The target was a pectinesterase inhibitor domain-containing protein from Actinidia.

Target sequence: MTIRATSEHTKLAISMASKITTNSETASQLASIVGDCKDSYIDALDNLKEMMNALPSRDVGIMNSMLSAAIMDFSDCDDEFSGLNSPLLEFDAKLTKMTSNGLALIKLWSFIVVEVHIGC

Starting minibinder: SLSPEDRRMLERVRSLYEEAARMLVAILESEAGGEEEEAQLERFQELLEELQQAVRSGKRNPAVREALREMF

The two are predicted to dock like this:
């Protein structure tokens, strides 16, 4: 799993959210919640782009912060439903797993720099 | 100051670090999946283990430890 693939899947989630919100048969409450999720996905996509922009400089602080922020964006979408059936549940679960896998890789790599500086 | 053996250790650490960094970037930018993705992750983890062992071994020598800190 990769962050580029995560960004592409986030775009699919945005497209699905857009279809739900623009469908004239969608209930007003559901359209409002899915619209909030769409906004969260747009924020997540921006966070993933900022993470990828930090790769050339290997800025681990930015990379960790941006991936963590994207995970929070996906969680914010799930929270909006508050136990209601979410048509986006599988998107959120997959996006969270994909992003978490990327975060874990970066944390593993970053421990090498910490290892060099820990101890005497 | 550094012995030939110490210089080889530092160059091994540098080489492993750069290779691991290249692999990390490749993994994060790739759309590969399935068997190819699993192979990339396995190789990355092997590189990190080799790098960690090399760093820990080098840190036992104070001169190498200082050179490692300057490298990073």
């Amino acid at each position: 799993m990769t962050i580029r693939a995560t960004s592409e899947h986030t775009k699919l989630a945005i497209s699905m959210a857009s279809k739900i919100t623009t469908n004239s048969e969608t209930a007003s409450q559901l359209a409002s919640i899915v619209g909030d999720c769409k906004d969260s996905y747009i924020d997540a996509l921006d966070n993933l782009k900022e993470m990828m922009n930090a790769l050339p400089s290997r800025d681990v602080g930015i990379m960790n912060s941006m991936l963590s922020a994207a995970i929070m964006d996906f969680s914010d979408c799930d929270d909006e439903f508050s136990g209601l059936n979410s048509p986006l549940l599988e998107f959120d679960a997959k996006l969270t797993k994909m992003t978490s896998n990327g975060l874990a890789l970066i944390k593993l790599w970053s421990f090498i720099v910490v290892e060099v500086h820990i101890g005497c | 100051s550094l012995s030939p053996e110490d210089r080889r250790m530092l160059e091994r650490v540098r080489s492993l670090y750069e290779e691991a960094a290249r692999m990390l970037v490749a993994i994060l930018e790739s759309e590969a999946g399935g068997e190819e993705e699993e192979a990339q992750l396995e190789r990355f983890q092997e590189l990190l283990e080799e790098l960690q062992q090399a760093v820990r071994s080098g840190k036992r020598n104070p001169a190498v430890r200082e050179a490692l800190r300057e490298m990073f």

All structures and binding effects described here were computed rather than measured.

## Mutant 1: Ser30 and Glu37

With Ser30Leu and Glu37Ile, the predicted hold on the target was looser than for the starting design, the first reference. Leu30 kept the backbone hydrogen bond to target Thr2, but Ile37 could not replace glutamate's hydrogen bond to the backbone of target Met1, a possible cost.

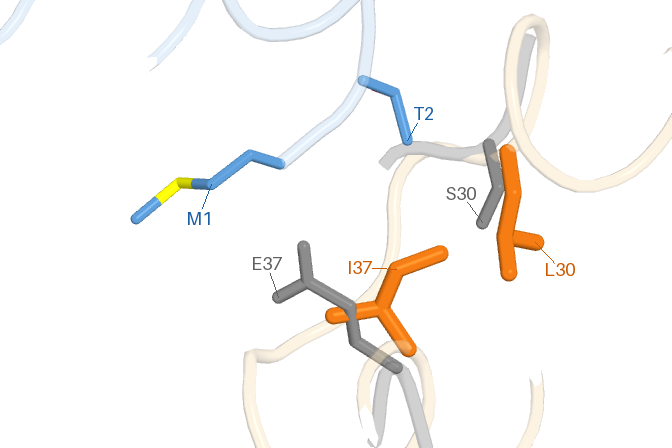
Ser30Leu and Glu37Ile, with old side chains in gray, new ones in orange, and target Met1 and Thr2 in blue. Throughout, dashed lines are the polar contacts of just the one model drawn; a bond that most other predictions lack is treated as absent in the text.

## Mutant 2: Aromatic substitutions

Tyr17Trp, Leu28Tyr, Ala32Tyr and Lys59Trp greatly weakened the modelled association. Leu28 had nestled against target Met51, Leu55 and Ile106, where a larger, more polar tyrosine may fit poorly. The mutant could not be placed reliably, so the cause stayed uncertain.

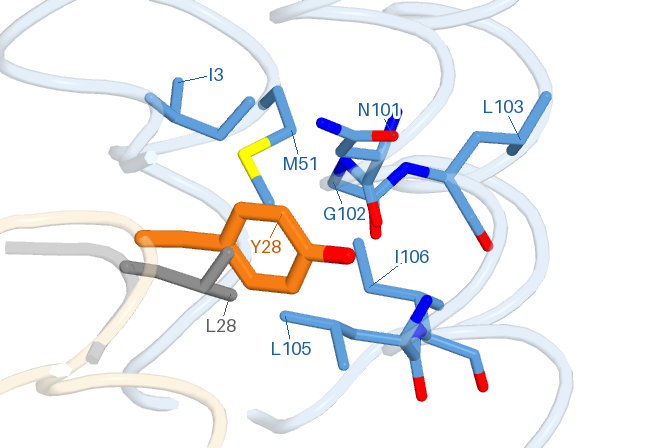
Leu28Tyr, laid onto the reference pose, with target Ile3, Met51, Leu105 and Ile106.

## Mutant 3: A loop and helix 2

With Glu31Gln, Ala32Ile, Phe44Ile and Lys59Arg, predicted affinity sank below the reference. Replacing Phe44 may have cost packing against target Leu105 and Trp109, but no dependable structure emerged to show it.

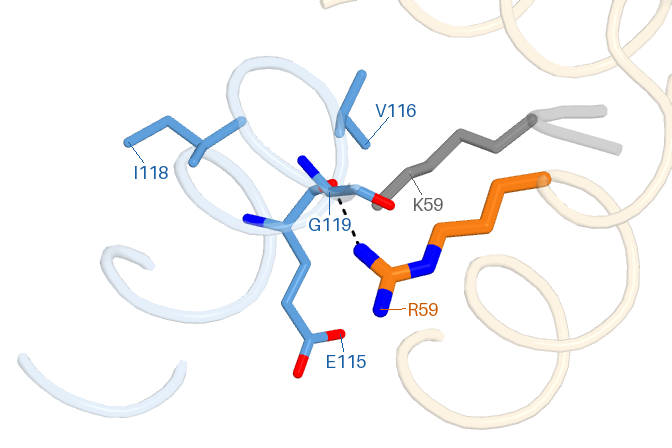
Lys59Arg with target Glu115, Val116, Ile118 and Gly119.

## Mutant 4: Val13

Val13Ile gave a binder predicted to be equivalent, and the reference stayed. Neither side chain at this helix 1 position made lasting contact with the target.

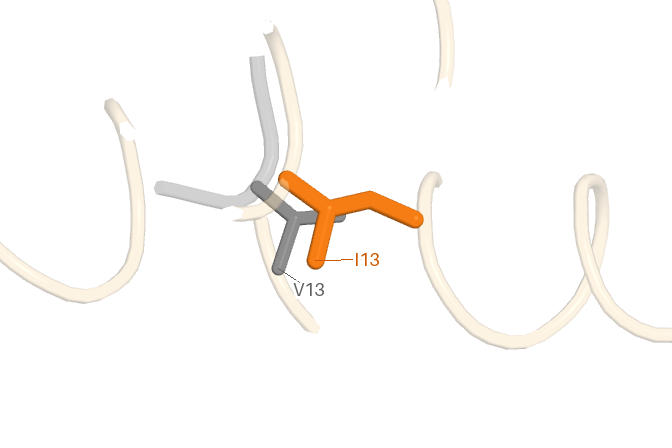
Val13Ile, with no target residue close enough to draw.

## Mutant 5: Ala21

Between Ala21Ile and the reference, the better predicted binder was the reference. Ala21, in helix 1, had rested against target Arg58 and Trp109. Isoleucine branches close to the backbone and may fit awkwardly there, though its pose was too uncertain to tell.

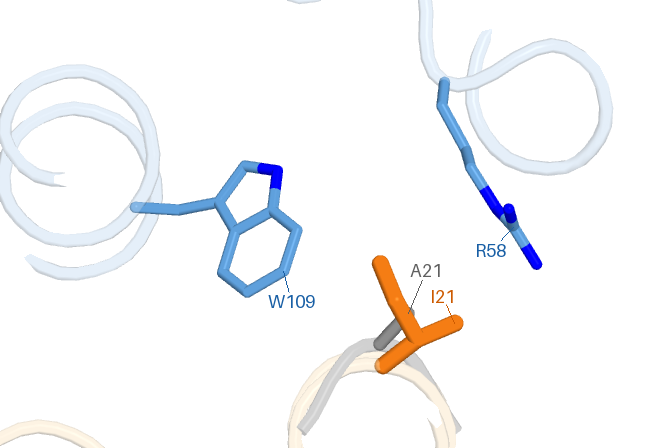
Ala21Ile with target Arg58 and Trp109.

## Mutant 6: The last residue

For Phe72Pro, computed binding strength was far higher, making this mutant the reference. Phe72 had covered target Val113 and Val116, whereas proline only grazed target His117. Binder Tyr17 took over both valines, and binder Gln52 gained a hydrogen bond to target Glu115. Removing the terminal ring may have let the helices settle better.

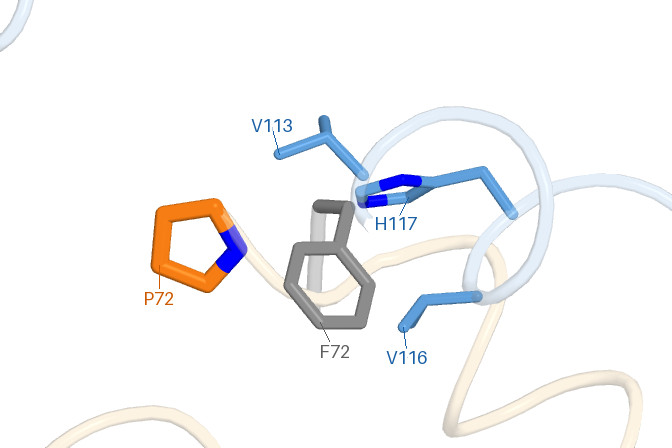
Phe72Pro with target Val113, Val116 and His117.

## Mutant 7: Val13 and Ala20

Val13Ile with Ala20Gly gave a firmer predicted hold, and both were carried forward. Ile13 still had no steady partner, while Gly20 gave up most of alanine's contact with target Trp109. Binder Leu28 regained packing against target Ile106. Since Val13Ile had been neutral earlier, extra room beside the bulky tryptophan is a plausible explanation, although Ala20Gly was never tested alone.

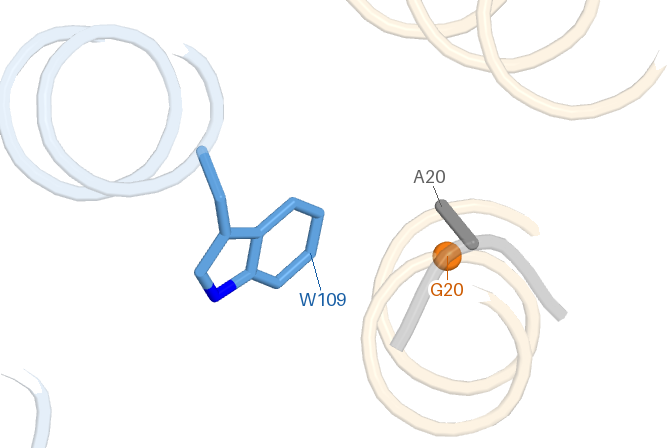
Ala20Gly with target Trp109.

## Mutant 8: Helices 2 and 3

Leu41Phe, Val55Met, Arg65Trp and Leu68Ser sharply weakened the predicted association. Phe41 still met target Leu105, but the other positions lost their target partners: Glu115 and Val116 for position 55, Gly119 for 65, and Val116 for 68. This probably loosened the grip on the target's C-terminal end.

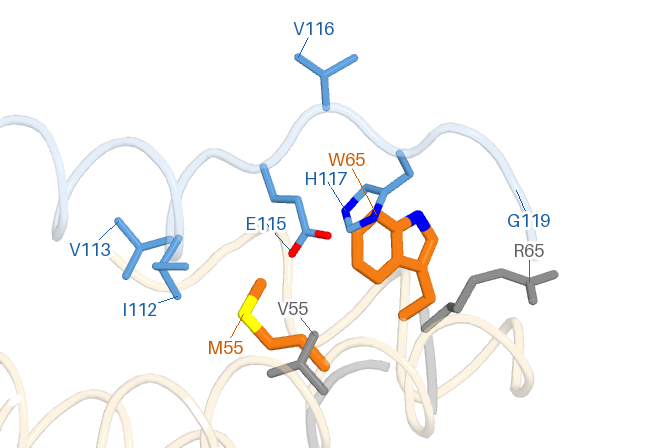
Val55Met and Arg65Trp near target Glu115, Val116 and Gly119.

## Mutant 9: Helix 1 and the loops

With Ala21Pro, Leu28Ser, Glu31Asp and Pro72Phe, expected affinity fell far below the reference. No reliable pose emerged, but there were several suspects. Proline can disrupt a helix, serine lacks the hydrophobic bulk that Leu28 set against target Ile3, Met51, Leu55 and Ile106, and Phe72 reversed an earlier gain.

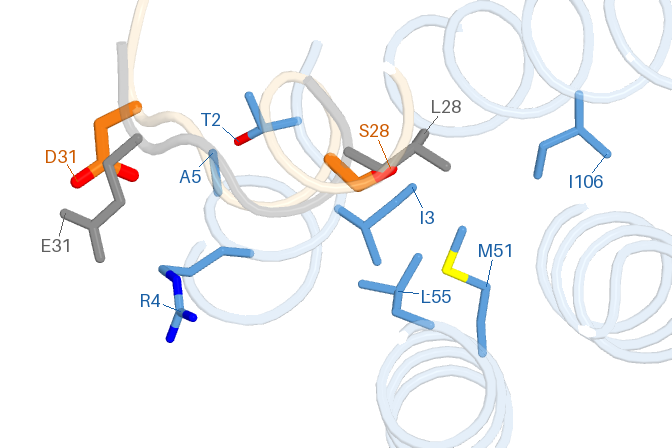
Leu28Ser and Glu31Asp with target Ile3, Arg4, Met51, Leu55 and Ile106.

## Mutant 10: Glu29 and Leu48

For Glu29Val with Leu48Trp, the computed verdict was a badly impaired binder. Val29 kept the backbone hydrogen bond to target Arg4 but no longer reached target Leu55. Trp48 traded target Trp109 for Phe111 and Ile112, suggesting that its large ring could not sit where leucine had.

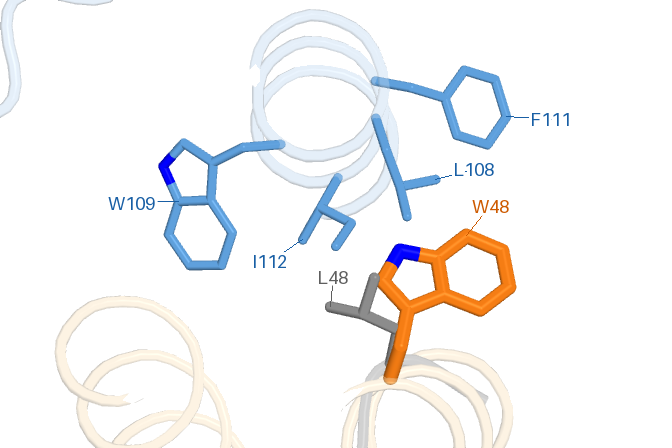
Leu48Trp with target Leu108, Trp109, Phe111 and Ile112.

## Mutant 11: Helices 1 and 2

The mutant carrying Asp6Glu, Tyr17Lys, Ala21Tyr and Glu49Ala was a better predicted binder than the reference and replaced it. Positions 6 and 49 made no steady target contact. Lys17 kept target Trp109 and exchanged tyrosine's packing on target Val113 and Val116 for a hydrogen bond to His117.

Tyr21 retained target Arg58 and Trp109, reached Met63 and hydrogen-bonded to the backbone of Leu55. A flat ring with a polar tip seems suited to that mixed surface, though no single mutation could be credited.

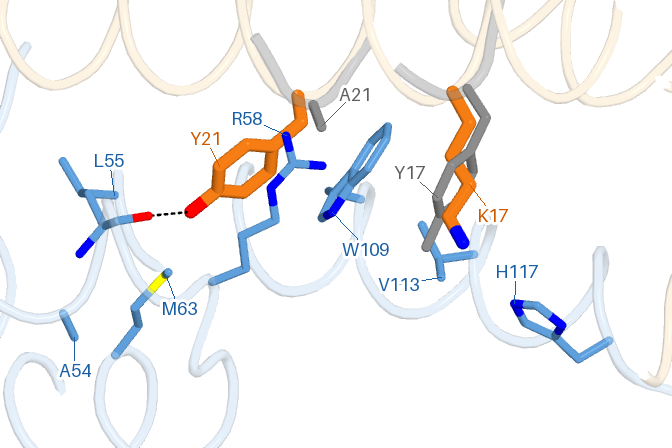
Tyr17Lys and Ala21Tyr with target Leu55, Arg58, Met63, Trp109 and His117.

## Mutant 12: Charges and rings

With Glu29Gln, Glu31Phe, Leu41Phe and Lys59Glu, modelled binding strength was lower. Gln29 preserved its contacts and Phe31 removed a like-charge pairing with target Glu8, but Phe41 lost target Met1. Glu59 lost the hydrogen bonds to the backbone of target Glu115 and Ile118, probably because a carboxylate cannot donate them as lysine does.

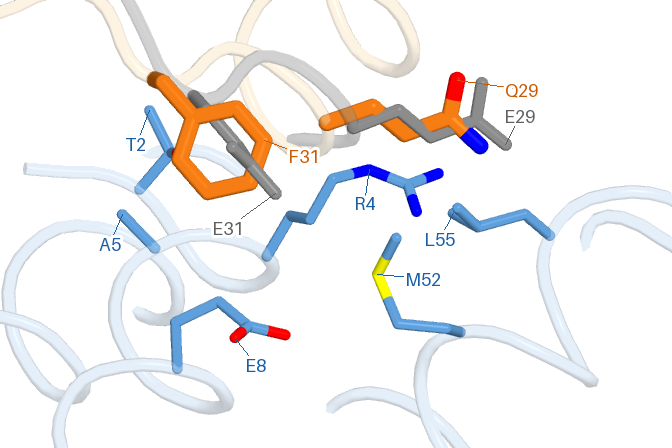
Glu29Gln and Glu31Phe with target Arg4, Ala5, Glu8, Met52 and Leu55.

## Mutant 13: Glu29

Glu29Asp left the predicted hold neither firmer nor looser, and was not kept. The shorter acid formed a salt bridge with target Arg4 in place of a backbone hydrogen bond, and lost target Leu55. These changes may have cancelled out.

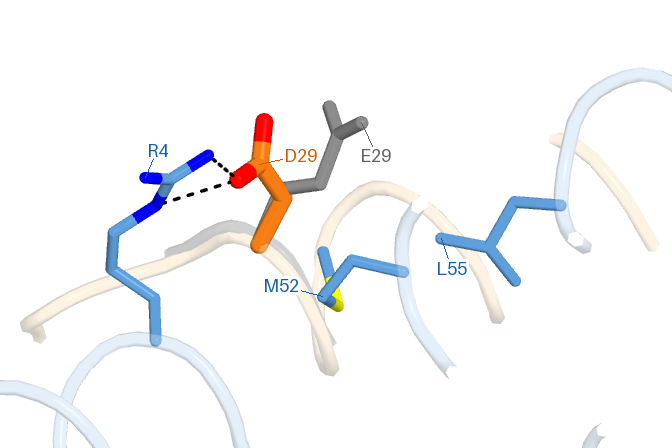
Glu29Asp with target Arg4, Met52 and Leu55.

## Mutant 14: Uncharged replacements

Lys17Val, Glu18Gly, Leu41Ile and Lys59Tyr did not appreciably alter the computed association, so the reference stood. The first three lost, respectively, a hydrogen bond to target His117, a salt bridge with Arg58 and packing on Met1. Tyr59 may have compensated by lying against the target's tail and hydrogen-bonding to its backbone at Val116, His117 and Ile118.

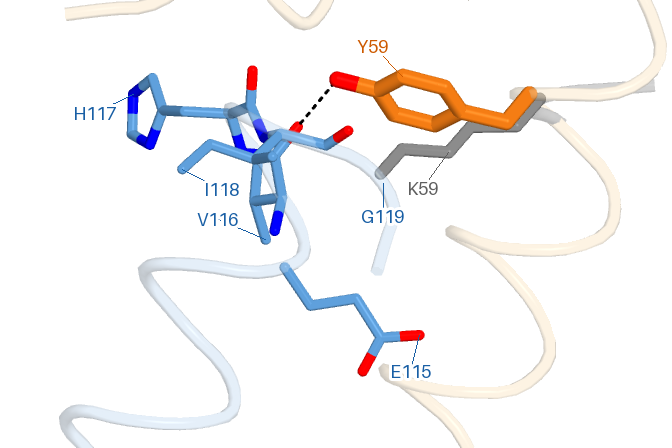
Lys59Tyr with target Glu115 through Gly119.

## Mutant 15: Ile27 and Ser30

With Ile27Phe and Ser30Val, predicted affinity dropped below the reference. Val30 lost the backbone hydrogen bond to target Thr2. Phe27 pressed against target Leu105, while binder Leu41 lost that residue and binder Phe44 lost target Trp109. The new ring may have displaced useful packing.

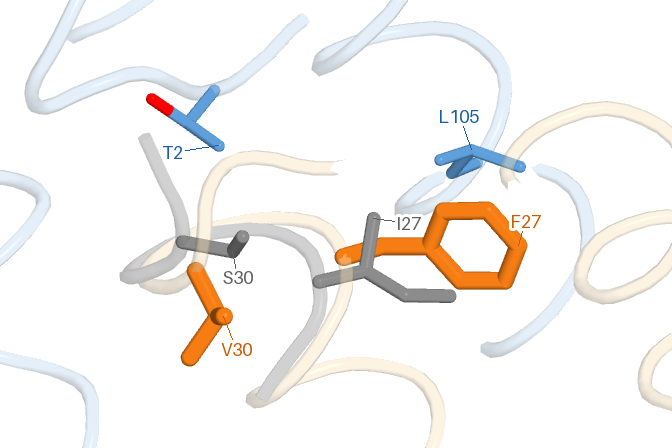
Ile27Phe and Ser30Val with target Thr2 and Leu105.

## Mutant 16: Polar replacements

Ile27Asn, Glu29Asp, Ser30Tyr and Leu68Asn yielded a binder predicted to be severely impaired. Asn27 stayed peripheral, and Asp29, neutral on its own, again paired with target Arg4. Positions 30 and 68 lost backbone hydrogen bonds to target Thr2 and His117. Binder Lys17 and Phe44 also left target Trp109, suggesting widespread loosening.

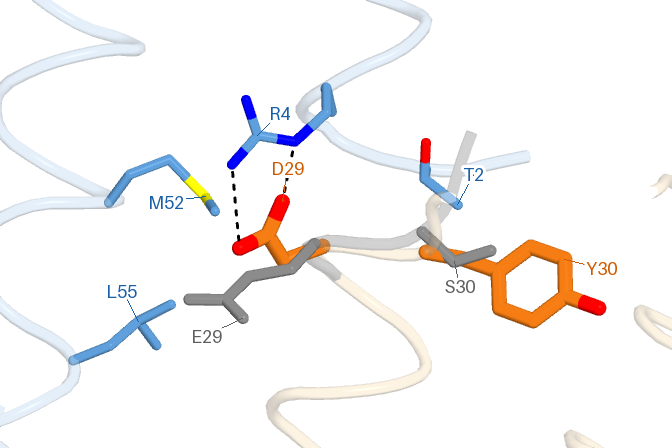
Glu29Asp and Ser30Tyr with target Thr2, Arg4, Met52 and Leu55.

## Mutant 17: Met71

Between Met71Phe and the reference, neither was predicted to bind better, and methionine stayed. Packing shifted from target His117 to Val116, while the backbone hydrogen bond to His117 survived, apparently an even trade.

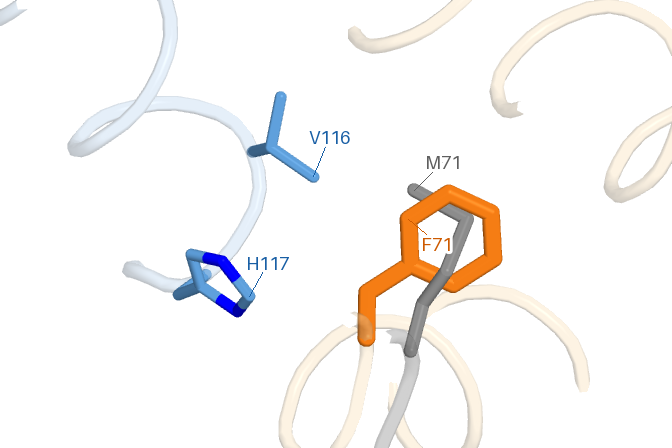
Met71Phe with target Val116 and His117.

## Mutant 18: Gln52

For Gln52Leu, computed binding strength was level with the reference, which was retained. Leucine packed against target Ile112 and Glu115, perhaps offsetting the loss of both glutamine's hydrogen bond and binder Arg56's salt bridge to that glutamate.

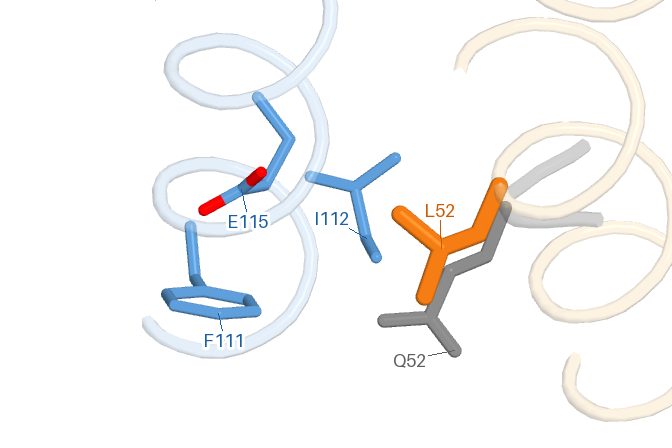
Gln52Leu with target Phe111, Ile112 and Glu115.

## Mutant 19: Tyrosines and histidines

With Ser30Tyr, Phe44Tyr, Lys59His and Met71His, the predicted hold was about unchanged, and none was kept. Positions 30 and 71 lost backbone hydrogen bonds to target Thr2 and His117. Tyr44 left target Trp109 but hydrogen-bonded to the backbone of target Leu105, while His59 switched its backbone partner to target Val116. Gains seemingly balanced losses.

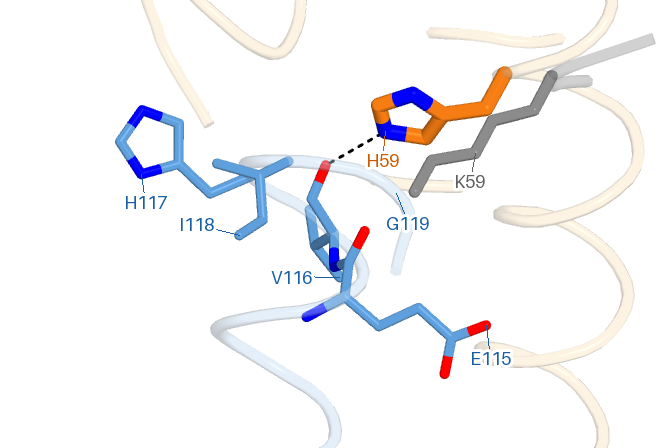
Lys59His with target Glu115 through Gly119.

## What this target wants

Mutant 11 was the best overall, predicted to bind far better than the start and modelled with a confident interface. It carried Asp6Glu, Val13Ile, Tyr17Lys, Ala20Gly, Ala21Tyr, Glu49Ala and Phe72Pro.

Final sequence: SLSPEERRMLERIRSLKEEGYRMLVAILESEAGGEEEEAQLERFQELLAELQQAVRSGKRNPAVREALREMP

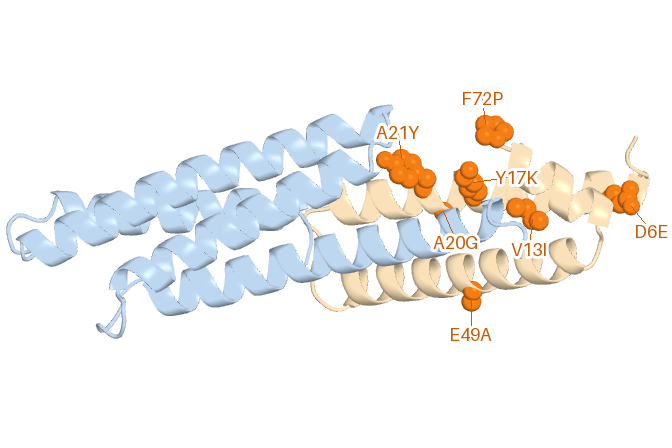
The final complex, with the target in pale blue, the binder in pale orange and side chains changed from the start as orange spheres.

The predictions favored a hydrophobic center, with binder Leu24, Leu41, Phe44 and Leu48 covering the target helix around Leu105 and Trp109, and binder Leu51 and Val55 continuing toward target Ile112 and Val116. Beside target Trp109, they favored a tiny residue at binder position 20 and side chains that both pack and hydrogen-bond at 17 and 21, though these arrived in combinations.

At one edge, binder Leu28 joined hydrophobic packing with backbone hydrogen bonds to target Ile3 and Arg4, while binder Glu37 held target Met1. At the other, the target's exposed backbone appeared to suit a hydrogen-bond donor at binder position 59: lysine, or tyrosine or histidine within the combinations tested. Proline was strongly preferred over phenylalanine at 72.

The predictions argued against isoleucine at 21 and, less directly because the mutations came in groups, against an acid at 59, bulky rings at 27 or 48, and replacing Leu28, Val55 or Leu68.